How does a small helical protein get a grip on a surface made mostly of loops, where a tyrosine and a tryptophan sit among acidic side chains and backbone groups that need polar partners? That was the problem posed by this site on a Rieske (2Fe-2S) protein from Gammaproteobacteria. All structures and binding changes here came from computation, and none was measured.

Target sequence: MERELCALADIPDGGTRGIRLQPGARYADLVLARRGAQVYAYRNSCPHTGAPMERESGDDDFLDYQGLHIQCGIHAAIFRFEDGFCLWGPCARRRLEAVAVRIDDGRVIALDVRPWLRD

Starting minibinder, 90 residues: NKKERTRKFMKMVEKKFKKIEKNPKGYSDFSEFFLEYMGKVDLSDKQKKSMLLGLLYLLAMIKGIDSDELMEKISKMSVDERIELVKKLA

Predicted starting complex, target first:
Amino acid sequence: MERELCALADIPDGGTRGIRLQPGARYADLVLARRGAQVYAYRNSCPHTGAPMERESGDDDFLDYQGLHIQCGIHAAIFRFEDGFCLWGPCARRRLEAVAVRIDDGRVIALDVRPWLRD
Amino acid sequence: NKKERTRKFMKMVEKKFKKIEKNPKGYSDFSEFFLEYMGKVDLSDKQKKSMLLGLLYLLAMIKGIDSDELMEKISKMSVDERIELVKKLA
């Protein structure tokens, strides 16, 4: 079940965005990270405890202090954009759960959202 | 330029985090260095919170404090509250 998540332009270049698959959700279901024309999508669940990674409910900024990695705002783990690998922190050598996406005519499309609707 | 000096500082901090994680000797001196230099570079509050979150995780691990509950509390603290906690733990 494919689903359009957002426009590519909705994600700052070098930045992140949280996606809520259900309206009114307190936390994002997915975290998108953008580098140029590339988008990497992950389940918003830190491998350490399963917690959502926002610093605050509704926050779209998942960046570390360098602006280069995804950071869990709760337990400080940082993750590489390209493969979700944990570079430092309590979940070192684990990775974020990847979500398959493609870019189609400036739109970011999840290939199958069914696994992520259960959160 | 100012942005380049800030980037060099951030890379130096990352390297020192990894060094202290492997060998915690000198964590108090590192914490003092960290707070001094963080105040001298051009960082946003978000960047400061991110760096302080990482430092506080490292200090909790060194001190043997149960970090999960503490880090959840820290994640809600302001920059100034995080700085005061670094001073207390270092």
């Amino acid at each position: 079940m494919e689903r359009e998540l957002c426009a590519l332009a909705d994600i700052p270049d070098g930045g992140t965005r949280g996606i809520r698959l259900q309206p009114g959700a307190r936390y994002a279901d997915l975290v998108l990270a953008r580098r140029g024309a590339q988008v990497y999508a992950y389940r918003n669940s830190c491998p350490h405890t399963g917690a959502p990674m926002e610093r605050e409910s509704g926050d779209d900024d998942f960046l570390d202090y360098q602006g280069l990695h995804i950071q869990c705002g709760i337990h400080a783990a940082i993750f590489r954009f390209e493969d979700g690998f944990c570079l430092w922190g309590p979940c070192a050598r684990r990775r974020l759960e990847a979500v398959a996406v493609r870019i189609d005519d400036g739109r970011v499309i999840a290939l199958d959202v069914r696994p992520w609707l259960r959160d | 330029n100012k942005k380049e000096r800030t980037r060099k500082f951030m890379k130096m901090v990352e390297k020192k985090f990894k060094k202290i994680e492997k060998n915690p000797k000198g964590y108090s001196d590192f914490s003092e260095f960290f707070l001094e230099y963080m105040g001298k570079v051009d960082l946003s509050d978000k960047q400061k919170k991110s760096m302080l979150l990482g430092l506080l995780y490292l200090l909790a691990m060194i001190k043997g404090i149960d970090s999960d509950e503490l880090m959840e509390k820290i994640s809600k603290m302001s920059v100034d509250e995080r700085i005061e906690l670094v001073k207390k733990l270092a």

In the starting model, binder helices 1 and 3 lay against the target's Y65 and W88, while helix 4 met its H48, I74 and H75. A script chose the substitutions and applied them to the current lead, which at first was the starting sequence.

The first design combined M10Q in helix 1 with K46Y and Q47F in helix 3. Binder M10 had rested on target Y65 and Q66, K46 had formed a salt bridge with target D61, and Q47 had touched Y65 and hydrogen-bonded to its backbone. Computed binding went down, and the binder could not be placed reliably. Removing the charge or the amide could have been responsible, but the three substitutions were not separated.

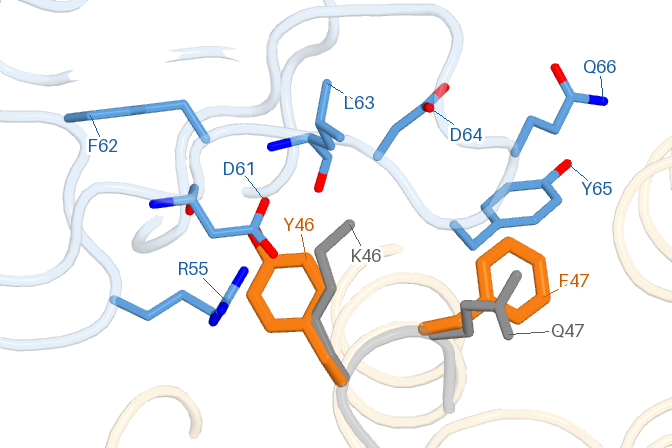
K46Y and Q47F overlaid on the earlier pose near target R55, D61 and Y65, with old side chains in gray, new ones in orange and target residues in blue. Only one of the repeated predictions is pictured each time, with dashes for its possible hydrogen bonds; only those that persist from model to model count as bonds in the text.

S50L replaced a helix 3 serine that lay against target Y65 and hydrogen-bonded to both its backbone and target Q71. The substitution was predicted to be damaging. No dependable pose emerged, but leucine has no hydroxyl to make those bonds and probably needed more room.

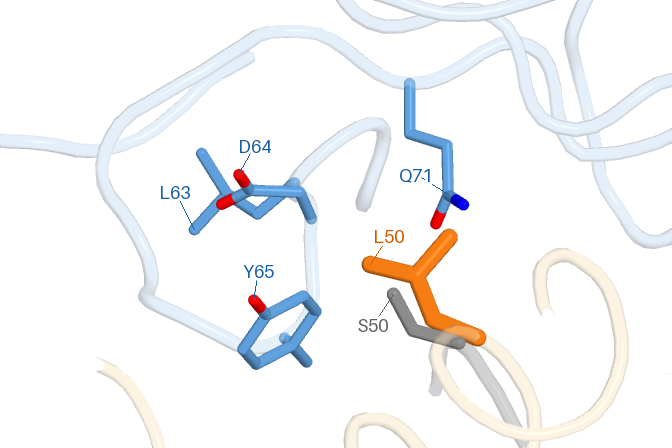
S50L superimposed on the earlier pose, beside target Y65 and Q71.

S50D put a charge in place of that same serine, the partner of target Y65 and Q71. The result was a predicted loss, with the binder's position uncertain. Aspartate cannot donate a hydrogen bond as serine does, and its charge may have been unwelcome beside the target's acidic loop.

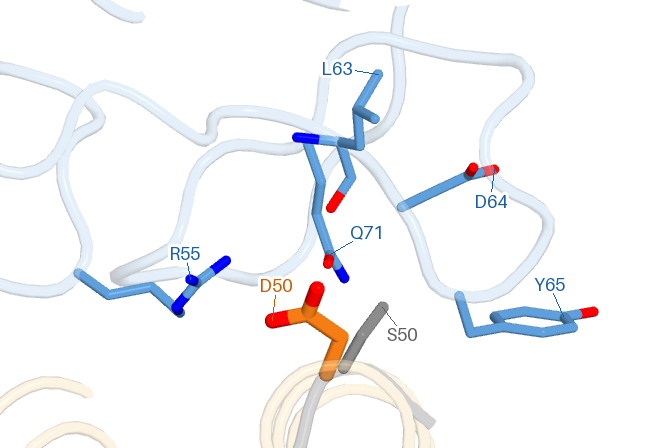
S50D laid onto the earlier pose, with target D64, Y65 and Q71.

In helix 1, E21D shortened a glutamate that had hydrogen-bonded to target W88. Predicted affinity was lower, and the model gave no trustworthy arrangement. Since the charge was unchanged, insufficient reach was a plausible cause.

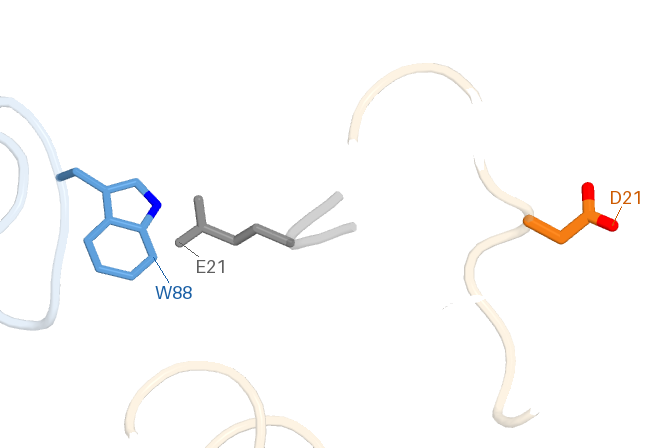
E21D and target W88, shown in the earlier pose.

L53Q exchanged a helix 3 leucine that had sat against target G73 and A76. Computed binding fell, leaving no reliable contacts to inspect. Those small target residues probably offered a shallow patch better covered by hydrocarbon than by an amide.

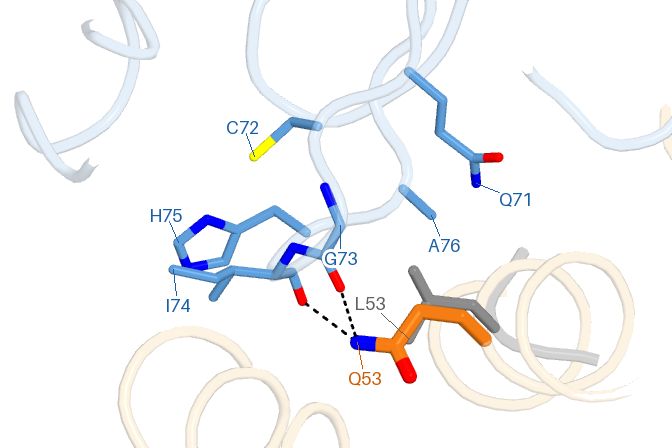
L53Q beside target G73, I74 and A76.

S50F introduced an aromatic ring where the binder's serine had bonded to target Q71 and the Y65 backbone. The modelled interface deteriorated and had no well-defined pose. Leucine, aspartate and phenylalanine had now all fared worse, suggesting that this position needed small size, a hydroxyl, or both.

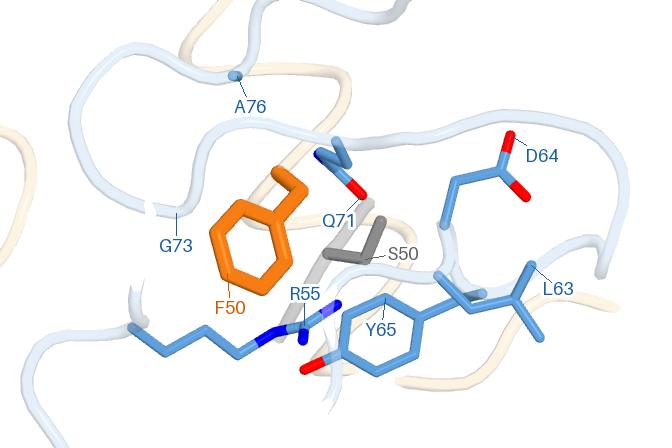
S50F among target Y65, Q71 and G73.

Another design joined E21Q, Y57K and E72Q. Binder E21 had bonded to target W88, Y57 in helix 3 had covered target W88, G89 and P90, and E72 in helix 4 had leaned on target I74. Together they were predicted to be damaging, and the docking was uncertain. Lysine may have been a poor replacement for a broad ring lying on tryptophan and proline, although Y57K was never tried alone.

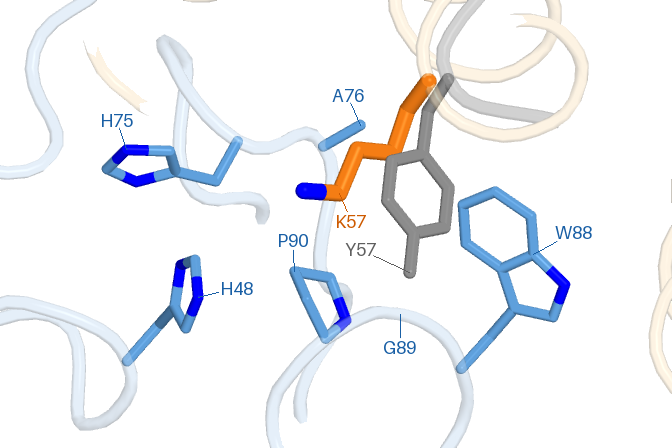
Y57K facing target W88, G89 and P90.

E21Q was then made by itself, changing only the binder's hydrogen-bond partner for target W88. Predicted affinity was higher, and this design became the current lead. Q21 kept the hydrogen bond and also packed against the tryptophan. Glutamine has the reach of glutamate without its charge, which probably made it cheaper to withdraw from water beside the ring. This also pointed to Y57K, E72Q or their combination as the trouble in the previous design.

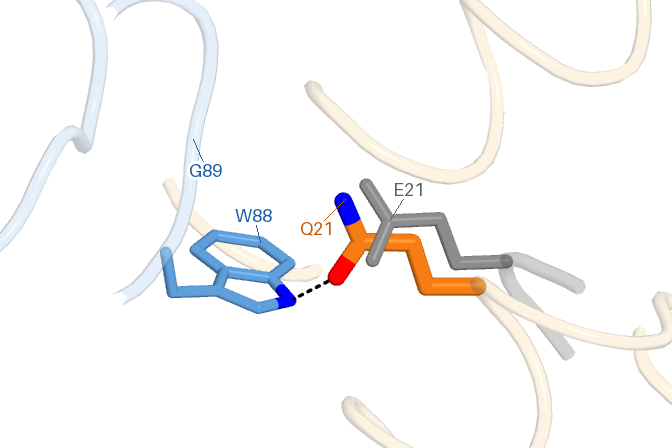
E21Q next to target W88 and G89.

With Q21 carried forward, M51L, L53A and E72Q came together. In the lead, binder M51 had touched target Y65, L53 had covered target G73, I74 and A76, and E72 had also met I74. The predicted loss was large, and no credible pose remained. Trimming L53 to alanine may have uncovered its patch, in line with L53Q, but either companion could have contributed.

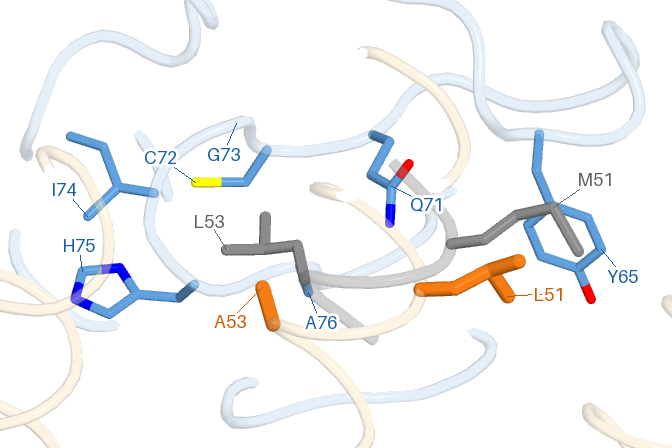
L53A and M51L with target Y65, G73, I74 and A76.

The next design carried M10H, Q21E and D68F. Binder M10 had contacted target Y65 and Q66, Q21 had engaged target W88, and D68 in helix 4 had hydrogen-bonded to target H48. Computed binding dropped sharply, and the complex could not be modelled with confidence. The design undid the earlier gain at position 21 and removed the histidine's polar partner, though each substitution's share was unknown.

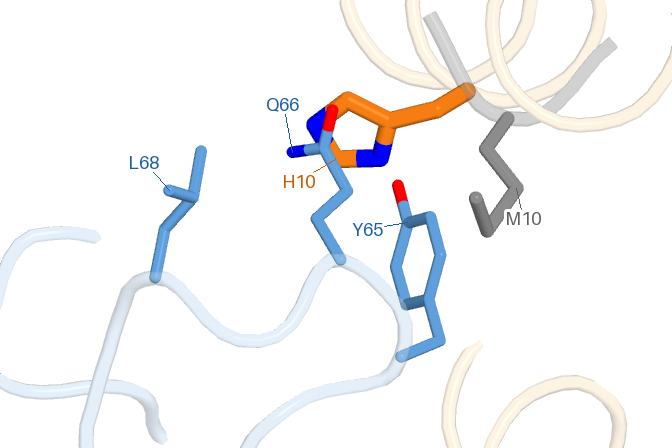
M10H overlaid on the earlier pose near target Y65 and Q66.

E14Q neutralized a helix 1 glutamate that had hydrogen-bonded to target Q66 through its side chain and to target Y65 through its backbone. The modelled interface improved greatly, making this the current lead, with both Q14 and Q21. The new side chain lay against Y65 and hydrogen-bonded to it. Binder F17 also gained contact with Y65, and D68 with target T49, while binder Q47 and S50 lost their bonds to the Y65 backbone in this model. As at position 21, a neutral amide seemed to suit an aromatic neighbour, and removing a negative charge near the acidic loop may have helped.

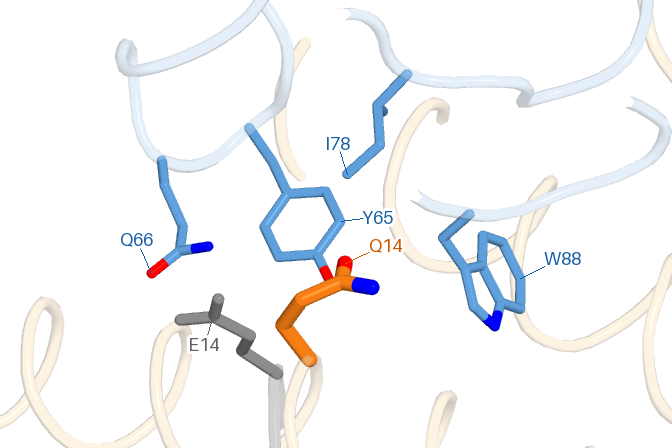
E14Q with target Y65, Q66, I78 and W88.

F17Y added a hydroxyl to a helix 1 ring that touched both target Y65 and W88, at a position whose backbone also bonded to W88. Predicted affinity was lower. Y17 still touched both aromatics, but the backbone bond disappeared, as did the contact of binder D68 with target T49, while binder Q14 gained a backbone bond to Y65. Accommodating the hydroxyl may have shifted the fit.

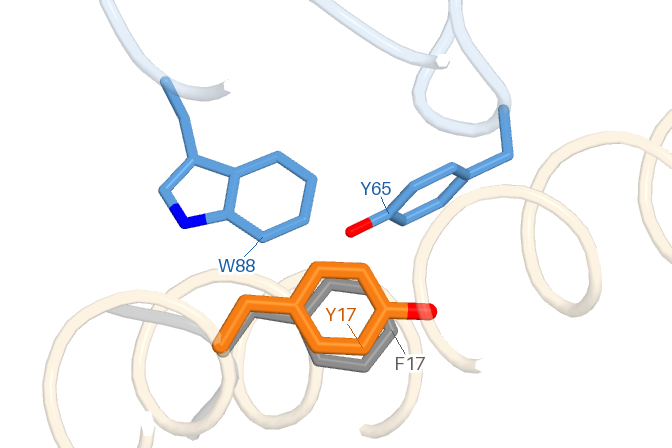
F17Y with target Y65 and W88.

K18L replaced a helix 1 lysine that only grazed target L87 and W88. This gave a predicted loss, even though L18 now packed against W88. Binder D68 lost its contact with target T49, but the contacts did not clearly explain the outcome.

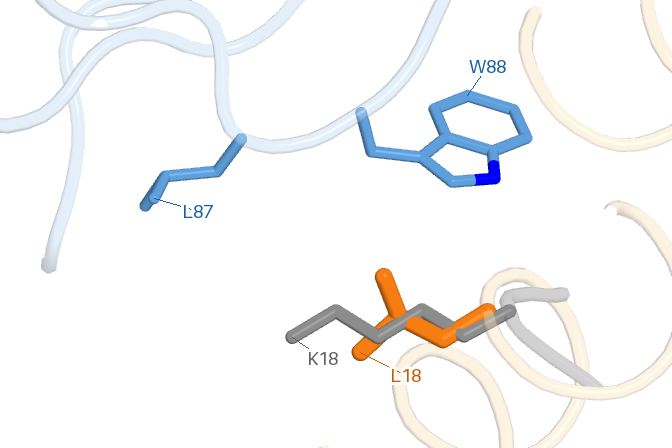
K18L near target L87 and W88.

M51W enlarged the helix 3 methionine resting on target Y65. It was predicted to be severely damaging, with no convincing placement of the binder. A rigid indole was probably too bulky for the space beside the tyrosine.

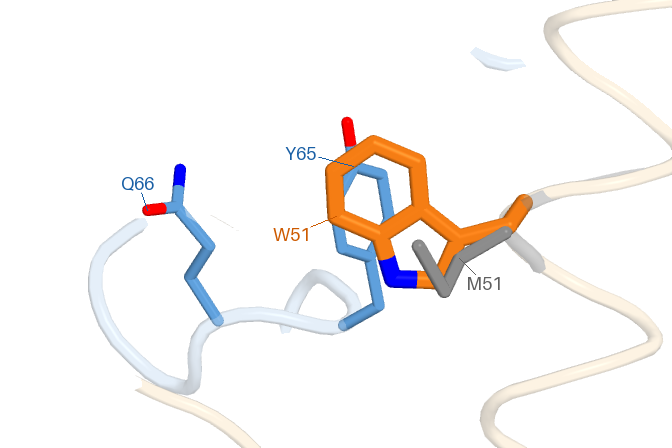
M51W superimposed on the earlier pose, beside target Y65 and Q66.

F17Y, Q21D and D68N were tried as a set. Binder F17 had bridged target Y65 and W88, Q21 had bonded to and lain against W88, and D68 had bonded to target H48 while touching T49. Computed binding went far down, and the pose was unresolved. Tyrosine at 17 and aspartate at 21 had each been unfavourable alone, so the result said little about D68N.

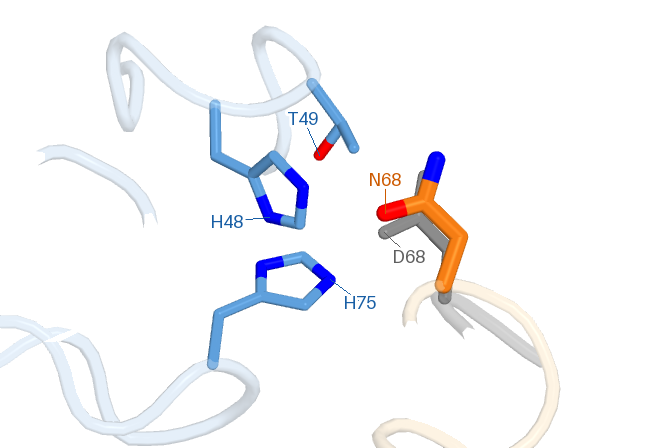
D68N near target H48, T49 and H75.

K18E, M51I and G54Q followed. Binder K18 had been at the fringe of target L87 and W88, M51 had packed against target Y65, and G54 in helix 3 had scarcely reached target A76 and W88. The combination was predicted to be advantageous, and all three substitutions passed into the current lead. Q54 hydrogen-bonded to target Q71 and lay against W88, I51 kept the Y65 contact, and E18 only brushed W88. Elsewhere, binder V13 reached Y65, Q14 gained a backbone bond to it, and Q21 bonded to the backbone of target G89, while D68 left target T49. Filling the space above the glycine was an appealing explanation, but no design isolated G54Q.

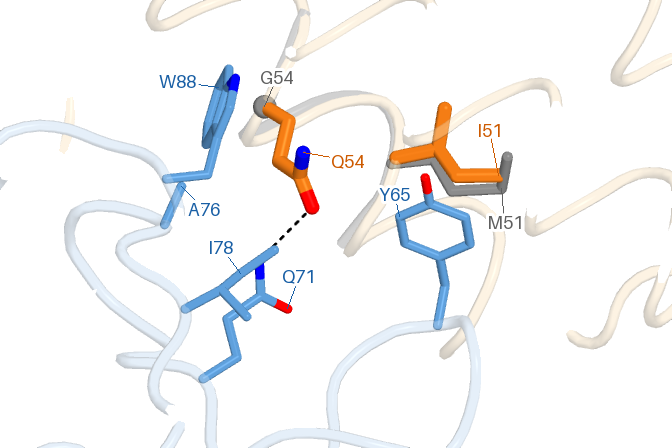
G54Q and M51I facing target Y65, Q71 and W88.

On that lead, Q47I replaced a helix 3 glutamine that lay against target Y65 and was again hydrogen-bonded to its backbone. Predicted affinity was much lower. I47 hardly reached Y65, and binder L58 lost its contact with target W88. The shorter, branched side chain apparently supplied neither the reach nor the polar tip that this loop called for.

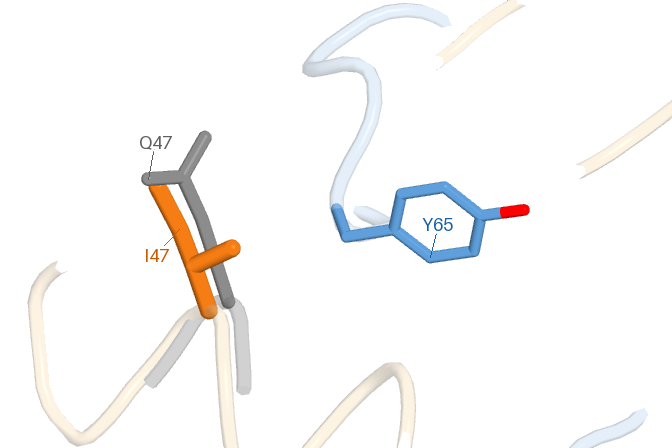
Q47I beside target Y65.

F17Y was revisited in the newer lead, where binder F17 still spanned target Y65 and W88 and bonded to W88 through its backbone. The modelled interface deteriorated markedly. This time Y17 kept both its W88 interactions but lost Y65. The details differed between the two backgrounds, yet both suggested that an added hydroxyl disturbed the fit against the two rings.

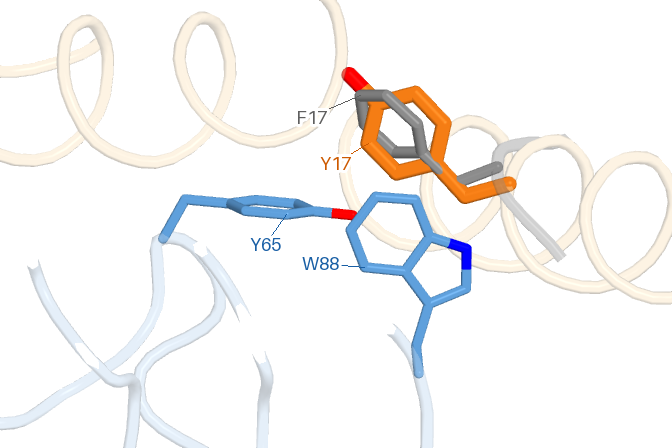
F17Y in the newer background, with target Y65 and W88.

The best design overall carried E14Q, K18E, E21Q, M51I and G54Q, and its predicted binding was far better than that of the start.

Final sequence: NKKERTRKFMKMVQKKFEKIQKNPKGYSDFSEFFLEYMGKVDLSDKQKKSILLQLLYLLAMIKGIDSDELMEKISKMSVDERIELVKKLA

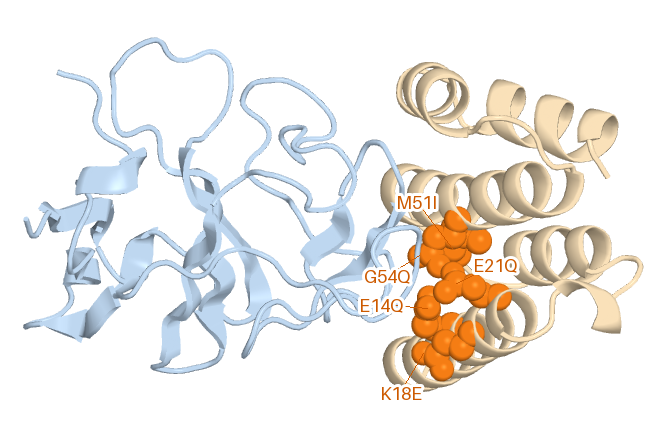
The whole final complex, with the target in pale blue, the binder in pale orange and side chains that differ from the start as orange spheres.

Taken together, the predictions favoured a binder that surrounded target Y65 and W88 with nonpolar packing and neutral amides. The clearest evidence was for glutamine at binder positions 14 and 21, phenylalanine at 17 touching both rings, glutamine at 47 and serine at 50 to meet the Y65 backbone, and leucine at 53 over target G73 and A76. Isoleucine at 51 and glutamine at 54 were favoured as part of a group with E18. Binder M10 on Y65, K46 paired with target D61, Y57 over target W88 to P90, and D68 bonded to target H48 all persisted, but were only ever changed in combinations.

On the binder, the predictions argued against acids at 14 or 21, tyrosine at 17, leucine at 18, isoleucine at 47, bulk or negative charge at 50, tryptophan at 51 and an amide at 53. Added hydrophobic bulk alone did not raise computed binding, which went up with side chains able to lie against an aromatic ring and make a hydrogen bond at the same time.